The target is the phage replisome organizer protein of Lactococcus lactis: MRGDKRREEERREDKKREEETENLFDNYFQIFSEFTKGIKPQPRIDAMHEFAELSPEQRSEAITGAKNYILWYQNSGNDIKFSKNAAVFLKDMIFIDYQEIPEEQSGYDPELGF

The starting binder is a nanobody (VHH): QVQLQESGGGLVQAGGSLRLSCKASGIIASILDATWYRQAPGKERELVALIYRTGSTNTVDSVKGRFTISRDNVQNTVYLEMNNLKPEDTAVYYCNARRAGSLLSYWGQGTQVTVSS

Predicted starting complex, target first:
């Protein structure tokens, strides 16, 4: 009886952790899939494998980095098809350099559009 | 004041090699990403290669295998090694770079590459 409750609690905790990771990955992957929608497909399976190998802290950093990377990339005016895909972005640890929202040089506010 | 300075262009025979440099200074204390573009007379400017701070790169198909983008973070410089040059590579080559913490990019003045047949 008591051992059965402990095993049930461990299974419930494992399921909760798996759901949290899956939810974080879905958020991460959606950022990239919306960015390249209609331009190029994103490699979901490869991206999931790379995401699962990250630490919990790195998974959060990957989401923040993805949002900021896309802002940086869109500002470049380069063809979207040459952007890094969701799997390589993680494999090459690119997100580490995109943790902060960039500031404008001349007081331009990107939220205001000028 | 010049933020990016290209160098290394010139006249070269087809099949030859050149190495372009793009040195950052002033406001660009650290290059986040950098891109080489080129523009031939009467044509639109086109992307050639892109490099990230991590060393990850993208190169367009027309020059893949012949051109290599690289960077030296100590020298704050980005390079374009161009091998097996062809007359169609003739253009003004521009570097564009962004510094950490800014959405704005900076352009160099360009360096002429002329490939004779």
């Amino acid at each position: 009886m008591r051992g059965d409750k402990r095993r049930e609690e461990e299974r419930r905790e494992d399921k909760k952790r798996e759901e949290e990771t899956e939810n974080l990955f879905d958020n991460y992957f959606q950022i990239f899939s919306e960015f390249t929608k209609g331009i190029k497909p994103q490699p979901r399976i490869d991206a999931m494998h790379e995401f699962a190998e990250l630490s919990p802290e790195q998974r959060s950093e990957a989401i923040t980095g993805a949002k900021n990377y896309i802002l940086w990339y869109q500002n470049s005016g380069n063809d979207i098809k040459f952007s890094k895909n969701a799997a390589v972005f993680l494999k090459d640890m690119i997100f580490i350099d995109y943790q902060e929202i960039p500031e404008e040089q001349s007081g331009y506010d990107p939220e205001l559009g000028f | 004041q010049v933020q990016l300075q290209e160098s290394g262009g010139g006249l070269v025979q087809a099949g030859g090699s050149l190495r372009l440099s793009c040195k950052a200074s002033g406001i660009i204390a650290s290059i986040l990403d950098a891109t080489w573009y080129r523009q031939a007379p009467g044509k639109e400017r086109e992307l050639v290669a892109l490099i990230y701070r991590t060393g990850s790169t993208n190169t367009v198909d027309s020059v893949k295998g012949r051109f290599t983008i690289s960077r030296d973070n100590v020298q704050n410089t980005v390079y374009l090694e161009m091998n097996n040059l062809k007359p169609e590579d003739t253009a003004v080559y521009y570097c564009n770079a962004r510094r950490a913490g800014s959405l704005l990019s900076y352009w160099g003045q360009g360096t002429q590459v002329t490939v004779s047949s």

Numbering runs sequentially along each chain and follows no antibody scheme. All structures and changes in binding described here are computed predictions, not observations.

The site spans helices and loops of the target, met chiefly by CDR2, the second of the binder's three recognition loops. Binder Tyr52 lies against target Tyr69, Lys84 and Ile94, and binder Arg53 forms a salt bridge with target Asp97. The binder's Ser56, Thr57 and Asn58 all hydrogen-bond to target Lys84. From its framework, Tyr37 and Leu47 meet target Asn78, and Val60 meets target Phe82.

## Design 1

Three binder mutations are combined: p.Tyr52Ile, p.Ser56Tyr and p.Tyr106Phe. Tyr52 originally hydrogen-bonds to target Tyr69, and Ser56 to target Lys84 and Asp92, while Tyr106 in CDR3 has no steady contact. The binder is now predicted to bind far less readily, and no reliable complex emerges. Disruption of CDR2 is a plausible cause, but the mutations cannot be separated. The starting binder remains the working design.

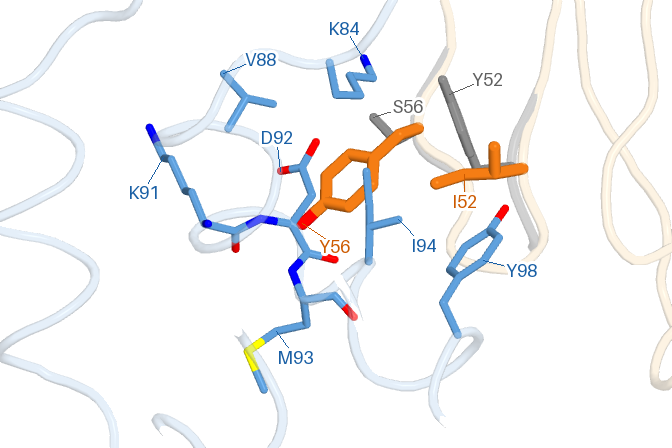
Mutations p.Ser56Tyr and p.Tyr52Ile are overlaid on the earlier pose, with old side chains gray, new ones orange, and target residues including Lys84, Asp92 and Ile94 blue. These views use one predicted model apiece and draw its polar contacts as dashes; some don't hold up in repeat predictions, and the text doesn't count them.

## Design 2

Binder Leu32, in CDR1, rests against target Asp97, while binder Tyr52 and Ser56 both contact target Lys84. When p.Leu32Ile, p.Tyr52Asp and p.Ser56His are applied, binding should weaken greatly. The new contacts are uncertain, though a small, charged aspartate seems unlikely to replace the packing of a tyrosine ring. The set is not kept.

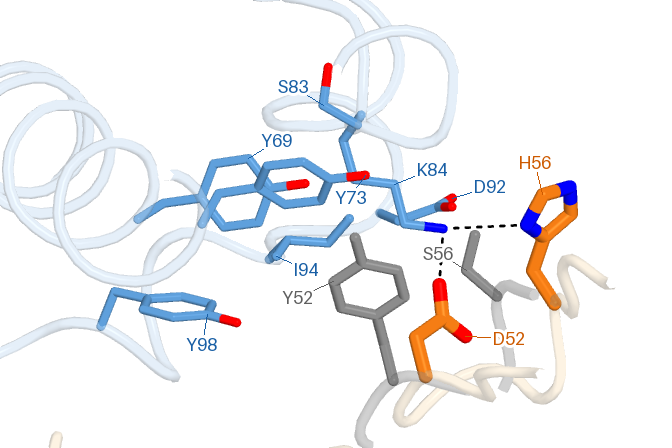
Mutations p.Tyr52Asp and p.Ser56His appear with target Tyr69, Lys84, Asp92 and Ile94.

## Design 3

This design carries p.Asp33Arg in CDR1, with p.Leu103Ile and p.Leu104Trp in CDR3. Beforehand, Asp33 grazes target Trp72 and Tyr98, Leu103 grazes target Glu103, and Leu104 lies against target Gln105. Predicted affinity falls far below that of the working design, which stands. The binder cannot be placed with confidence, so contacts do not reveal whether the charge reversal or the altered shapes matter more.

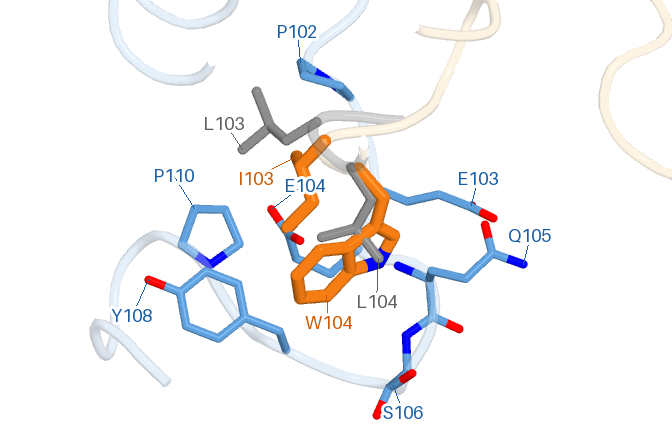
Mutations p.Leu103Ile and p.Leu104Trp are overlaid on the earlier pose beside target Glu103, Glu104 and Gln105.

## Design 4

Mutations p.Thr54Phe, p.Arg98Gly and p.Leu103Ile alter lightly engaged residues. Thr54 brushes target Asp92, Met93 and Ile94, Arg98 brushes target Trp72, and Leu103 target Glu103. The combination severely compromises modelled affinity, yields no dependable pose and is dropped. Phenylalanine might crowd the target and glycine might loosen CDR3, but neither effect is isolated.

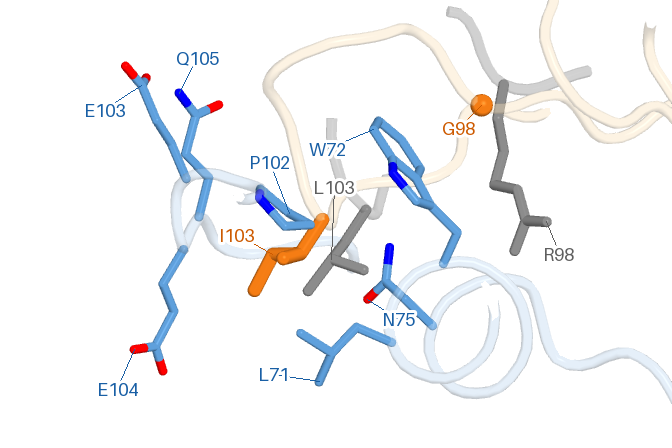
Mutations p.Leu103Ile and p.Arg98Gly appear with target Trp72, Asn75 and Glu103.

## Design 5

The single mutation p.Leu104Met replaces the leucine lying against target Gln105. The binder is expected to bind about as before. Met104 only skims target Glu103, while binder Leu103 gains packing against target Ile101. The gain may offset the loss, or the position may simply accept either hydrophobic side chain. The working design keeps leucine.

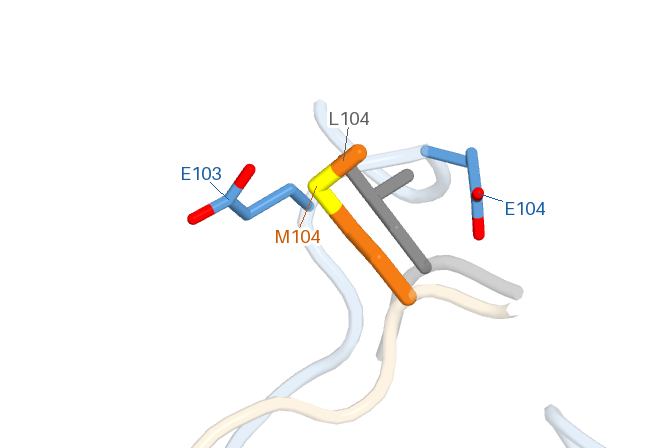
Mutation p.Leu104Met appears with target Glu103 and Glu104, with the old binder overlaid on the new pose.

## Design 6

Binder Thr57 makes a backbone hydrogen bond to target Lys84, and binder Asn58 bonds to both that lysine and the backbone of target Phe82. When p.Thr57Lys and p.Asn58Trp are applied, binding should weaken sharply. No trustworthy pose results. A positive charge near the target lysine, or the bulk of tryptophan, could be responsible. Neither mutation is retained.

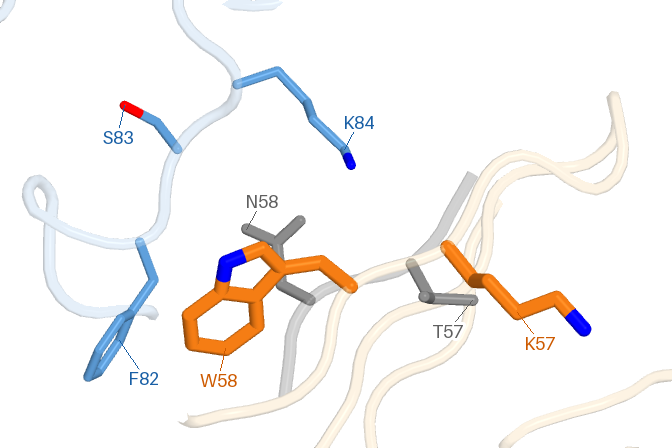
Mutations p.Asn58Trp and p.Thr57Lys appear with target Phe82, Ser83 and Lys84.

## Design 7

Here p.Leu32Ile is made alone, at the CDR1 residue resting against target Asp97. Predicted affinity increases relative to the working design. Ile32 touches the same aspartate, and binder Leu104 loses its packing against target Gln105, so the contacts do not explain the gain. The result does suggest that the loss in design 2 arose from its CDR2 mutations. This becomes the working design.

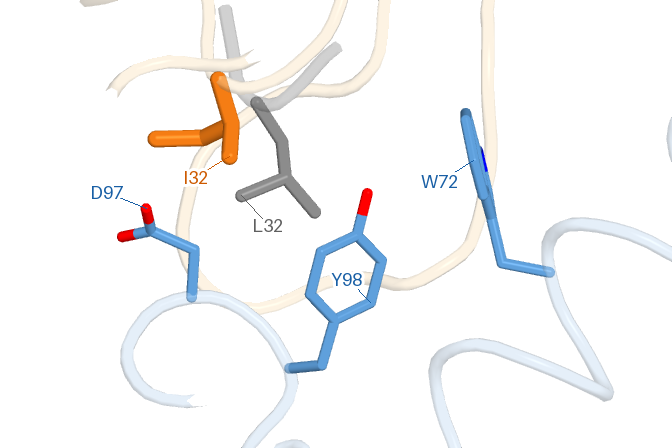
Mutation p.Leu32Ile appears with target Trp72, Asp97 and Tyr98.

## Design 8

Mutations p.Asp33Leu, p.Ser56Tyr and p.Ser102Asn are made together. In the working design, Asp33 lies against target Trp72 and hydrogen-bonds to target Tyr98. Ser56 bridges target Lys84 and Asp92, and Ser102 grazes target Ile101. The mutations greatly compromise predicted affinity and are discarded. The pose is unresolved, although p.Ser56Tyr, shared with design 1, is a reasonable suspect.

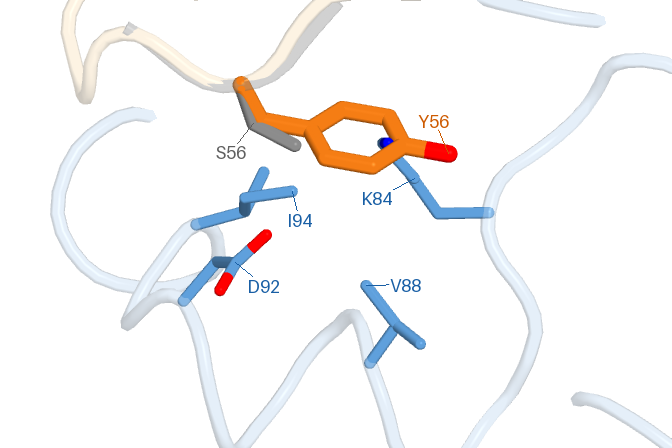
Mutation p.Ser56Tyr is overlaid on the earlier pose among target Lys84, Val88, Asp92 and Ile94.

## Design 9

Mutation p.Ser56Arg changes only the serine that bonds to target Lys84 and Asp92. The binder is now predicted to bind far less readily, with no reliable placement. Arginine could in principle pair with the aspartate, but it brings bulk and a positive charge close to the lysine. Serine probably fits because it is small and its hydroxyl can both donate and accept hydrogen bonds. It stays in the working design.

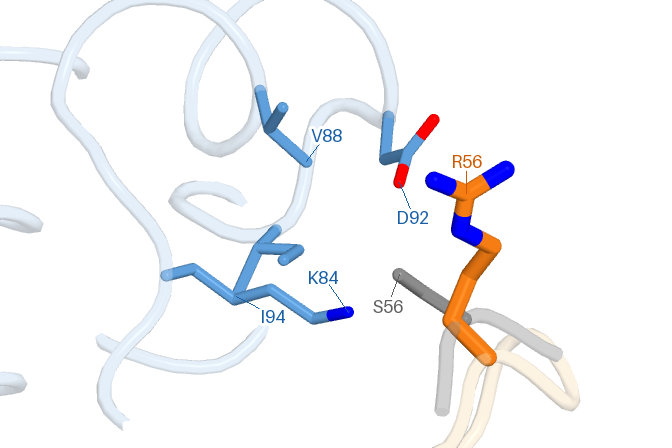
Mutation p.Ser56Arg appears with target Lys84, Val88, Asp92 and Ile94.

## Design 10

Binder Arg53 pairs with target Asp97, Ser56 bonds to target Lys84 and Asp92, and Gly101 brushes target Ile101 and Pro102. When p.Arg53Tyr, p.Ser56Thr and p.Gly101Asp are applied, binding should weaken greatly. The new geometry is uncertain, but removing a salt bridge and adding negative charge would plausibly suit this acidic surface poorly. Threonine's extra methyl group may also interfere. The set is rejected.

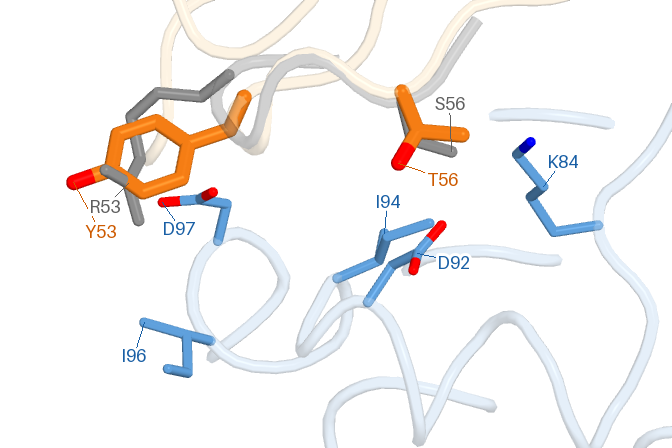
Mutations p.Ser56Thr and p.Arg53Tyr are overlaid on the earlier pose beside target Lys84, Asp92 and Asp97.

## Design 11

This design combines p.Asp33Val, p.Tyr52Arg and p.Gly101Tyr. Asp33 contacts target Trp72 and Tyr98, Tyr52 sits among target Tyr69, Trp72, Lys84 and Ile94, and Gly101 skims target Ile101 and Pro102. Computed affinity drops far below that of the working design, which is kept. No convincing complex forms. All three designs that replace Tyr52 fare poorly, suggesting that its ring matters, although each carries other mutations.

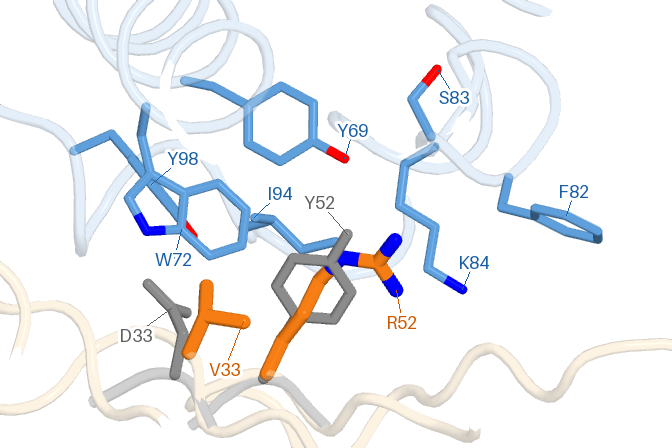
Mutations p.Tyr52Arg and p.Asp33Val are overlaid on the earlier pose among target Tyr69, Trp72, Lys84 and Tyr98.

## Design 12

Mutation p.Leu50Ala shortens a CDR2 residue that only grazes target Tyr73. It severely compromises predicted affinity and is not kept. Binder Ala50 and Asn58 now pack against target Phe82, and binder Ser56 against target Ile94, but binder Asp33 loses its packing with target Trp72. Leucine may support the shape of the binding surface despite having little direct contact.

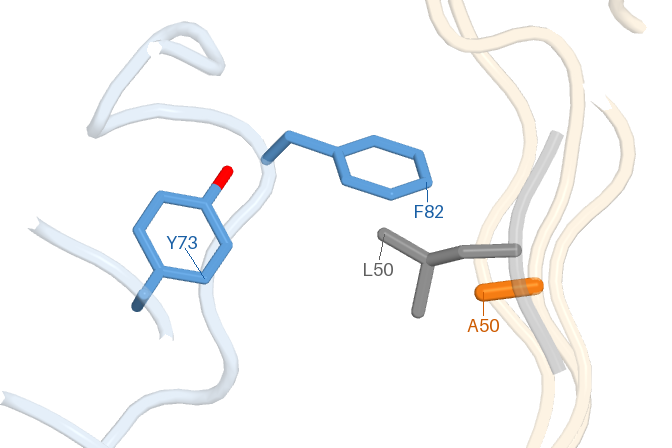
Mutation p.Leu50Ala appears with target Tyr73 and Phe82.

## Design 13

Mutations p.Asn58Val and p.Ala100Arg are paired. Asn58 bonds to the backbone of target Phe82 and lies against target Lys84, while Ala100 in CDR3 has no steady partner. The binder is now predicted to bind more readily. Val58 gives up the hydrogen bond but packs against both target residues, and Arg100 just reaches target Asp97. Compact hydrophobic packing, attraction to the acidic surface, or both may account for the gain. Both mutations join the working design.

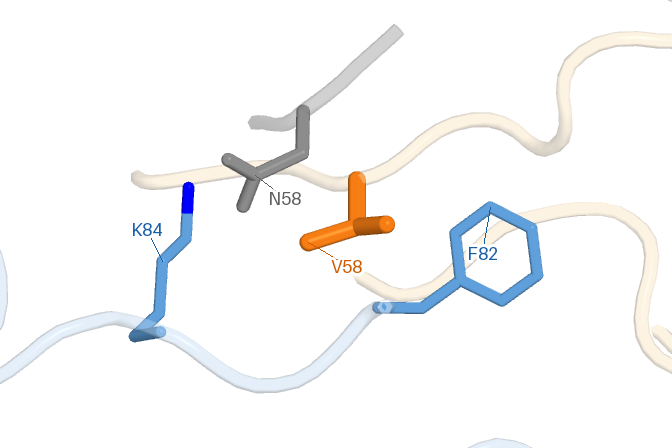
Mutation p.Asn58Val appears with target Phe82 and Lys84.

## Design 14

Binder Asp33 contacts target Trp72 and Tyr98, and Thr57 makes its backbone bond to target Lys84. Binder Arg98 now bonds to the backbone of target Asp97 and lies against target Tyr98. When p.Asp33Val, p.Thr57Ile and p.Arg98His are applied, binding should strengthen.

Val33 and His98 both pack against target Trp72, with the histidine also hydrogen-bonding to it, while binder Leu50 and Tyr52 lose their packing there. Ile57 preserves the backbone bond. Binder Arg100 gains a salt bridge to target Asp97, and binder Ile32 and Ser56 gain packing against target Tyr98 and Ile94, respectively. A better fit around the tryptophan is a likely explanation, though no single mutation can be credited. Since design 11 also contains p.Asp33Val, a poor combination evidently need not rule out each of its members. All three mutations are carried forward.

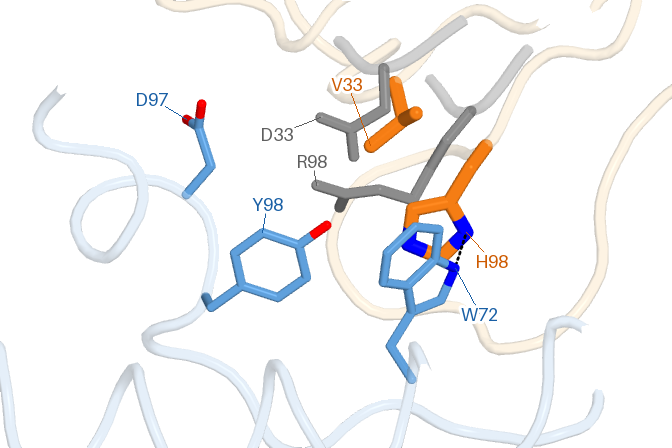
Mutations p.Arg98His and p.Asp33Val appear with target Trp72, Asp97 and Tyr98.

## Design 15

CDR3 receives p.Arg100Lys, p.Gly101Leu and p.Leu103Ile. Beforehand, Arg100 pairs with target Asp97, and Gly101 and Leu103 bond backbone to backbone with target Glu103. Leu103 also nestles against target Trp72, Asn75 and Pro102 through Glu104. Predicted affinity decreases steeply relative to the working design, which stands.

The backbone bonds survive, and Leu101 adds packing against target Glu100. However, Lys100 only grazes target Asp97, and Ile103 no longer packs against target Trp72. Either loss could explain the result, since even similar side chains differ in reach and branching.

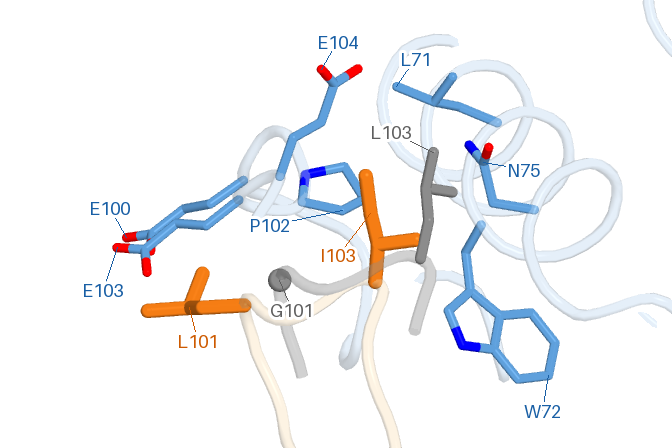
Mutations p.Leu103Ile and p.Gly101Leu appear with target Trp72, Asn75, Glu100 and Glu103.

## Design 16

Mutation p.Ile57Val trims one carbon from a residue that makes a backbone hydrogen bond to target Lys84. It leaves predicted affinity about the same. Val57 keeps the bond, probably because a backbone interaction depends little on such a small side-chain change. The working design retains isoleucine.

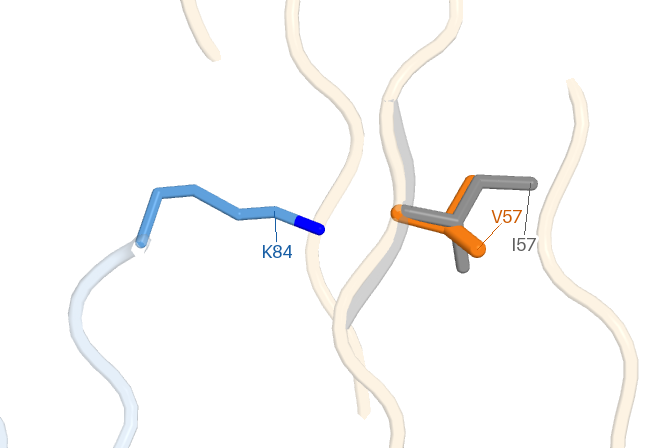
Mutation p.Ile57Val appears with target Lys84.

## What the target wants

The best binder overall is design 14, which is predicted to bind far better than the start and has a confidently modelled interface. It carries p.Leu32Ile, p.Asp33Val, p.Thr57Ile, p.Asn58Val, p.Arg98His and p.Ala100Arg.

Its sequence is: QVQLQESGGGLVQAGGSLRLSCKASGIIASIIVATWYRQAPGKERELVALIYRTGSIVTVDSVKGRFTISRDNVQNTVYLEMNNLKPEDTAVYYCNAHRRGSLLSYWGQGTQVTVSS

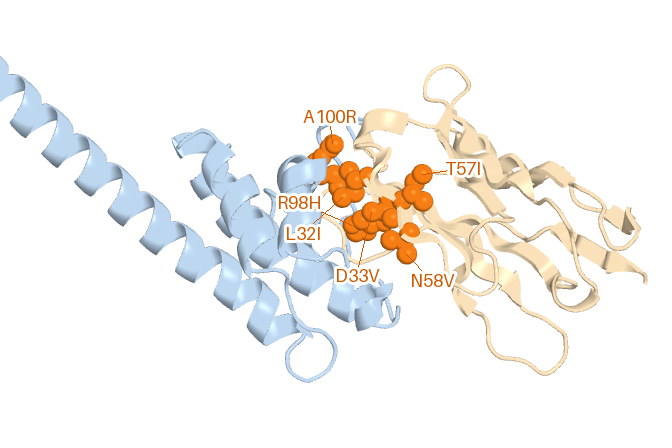
The whole final complex shows the target in pale blue and the binder in pale orange, with side chains that differ from the start as orange spheres.

The predictions favor a binder that engages three areas. Around target Lys84, they favor a binder CDR2 with an aromatic Tyr52, a small hydrogen-bonding Ser56 and a compact hydrophobic Val58, with either isoleucine or valine at position 57. Around target Trp72, they favor hydrophobic packing from binder Val33 and Leu103, together with the hydrogen-bonding ring of binder His98. At target Asp97, they favor salt bridges from binder Arg53 and Arg100, with binder Ile32 packed alongside. Several of these preferences rest on grouped mutations and remain tentative.

The clearest binder changes to avoid are arginine at position 56 and alanine at position 50, each of which causes a large predicted loss alone. The grouped designs also argue against replacing Tyr52, otherwise enlarging Ser56, placing tryptophan at position 58, or assuming that lysine and isoleucine can stand in for Arg100 and Leu103.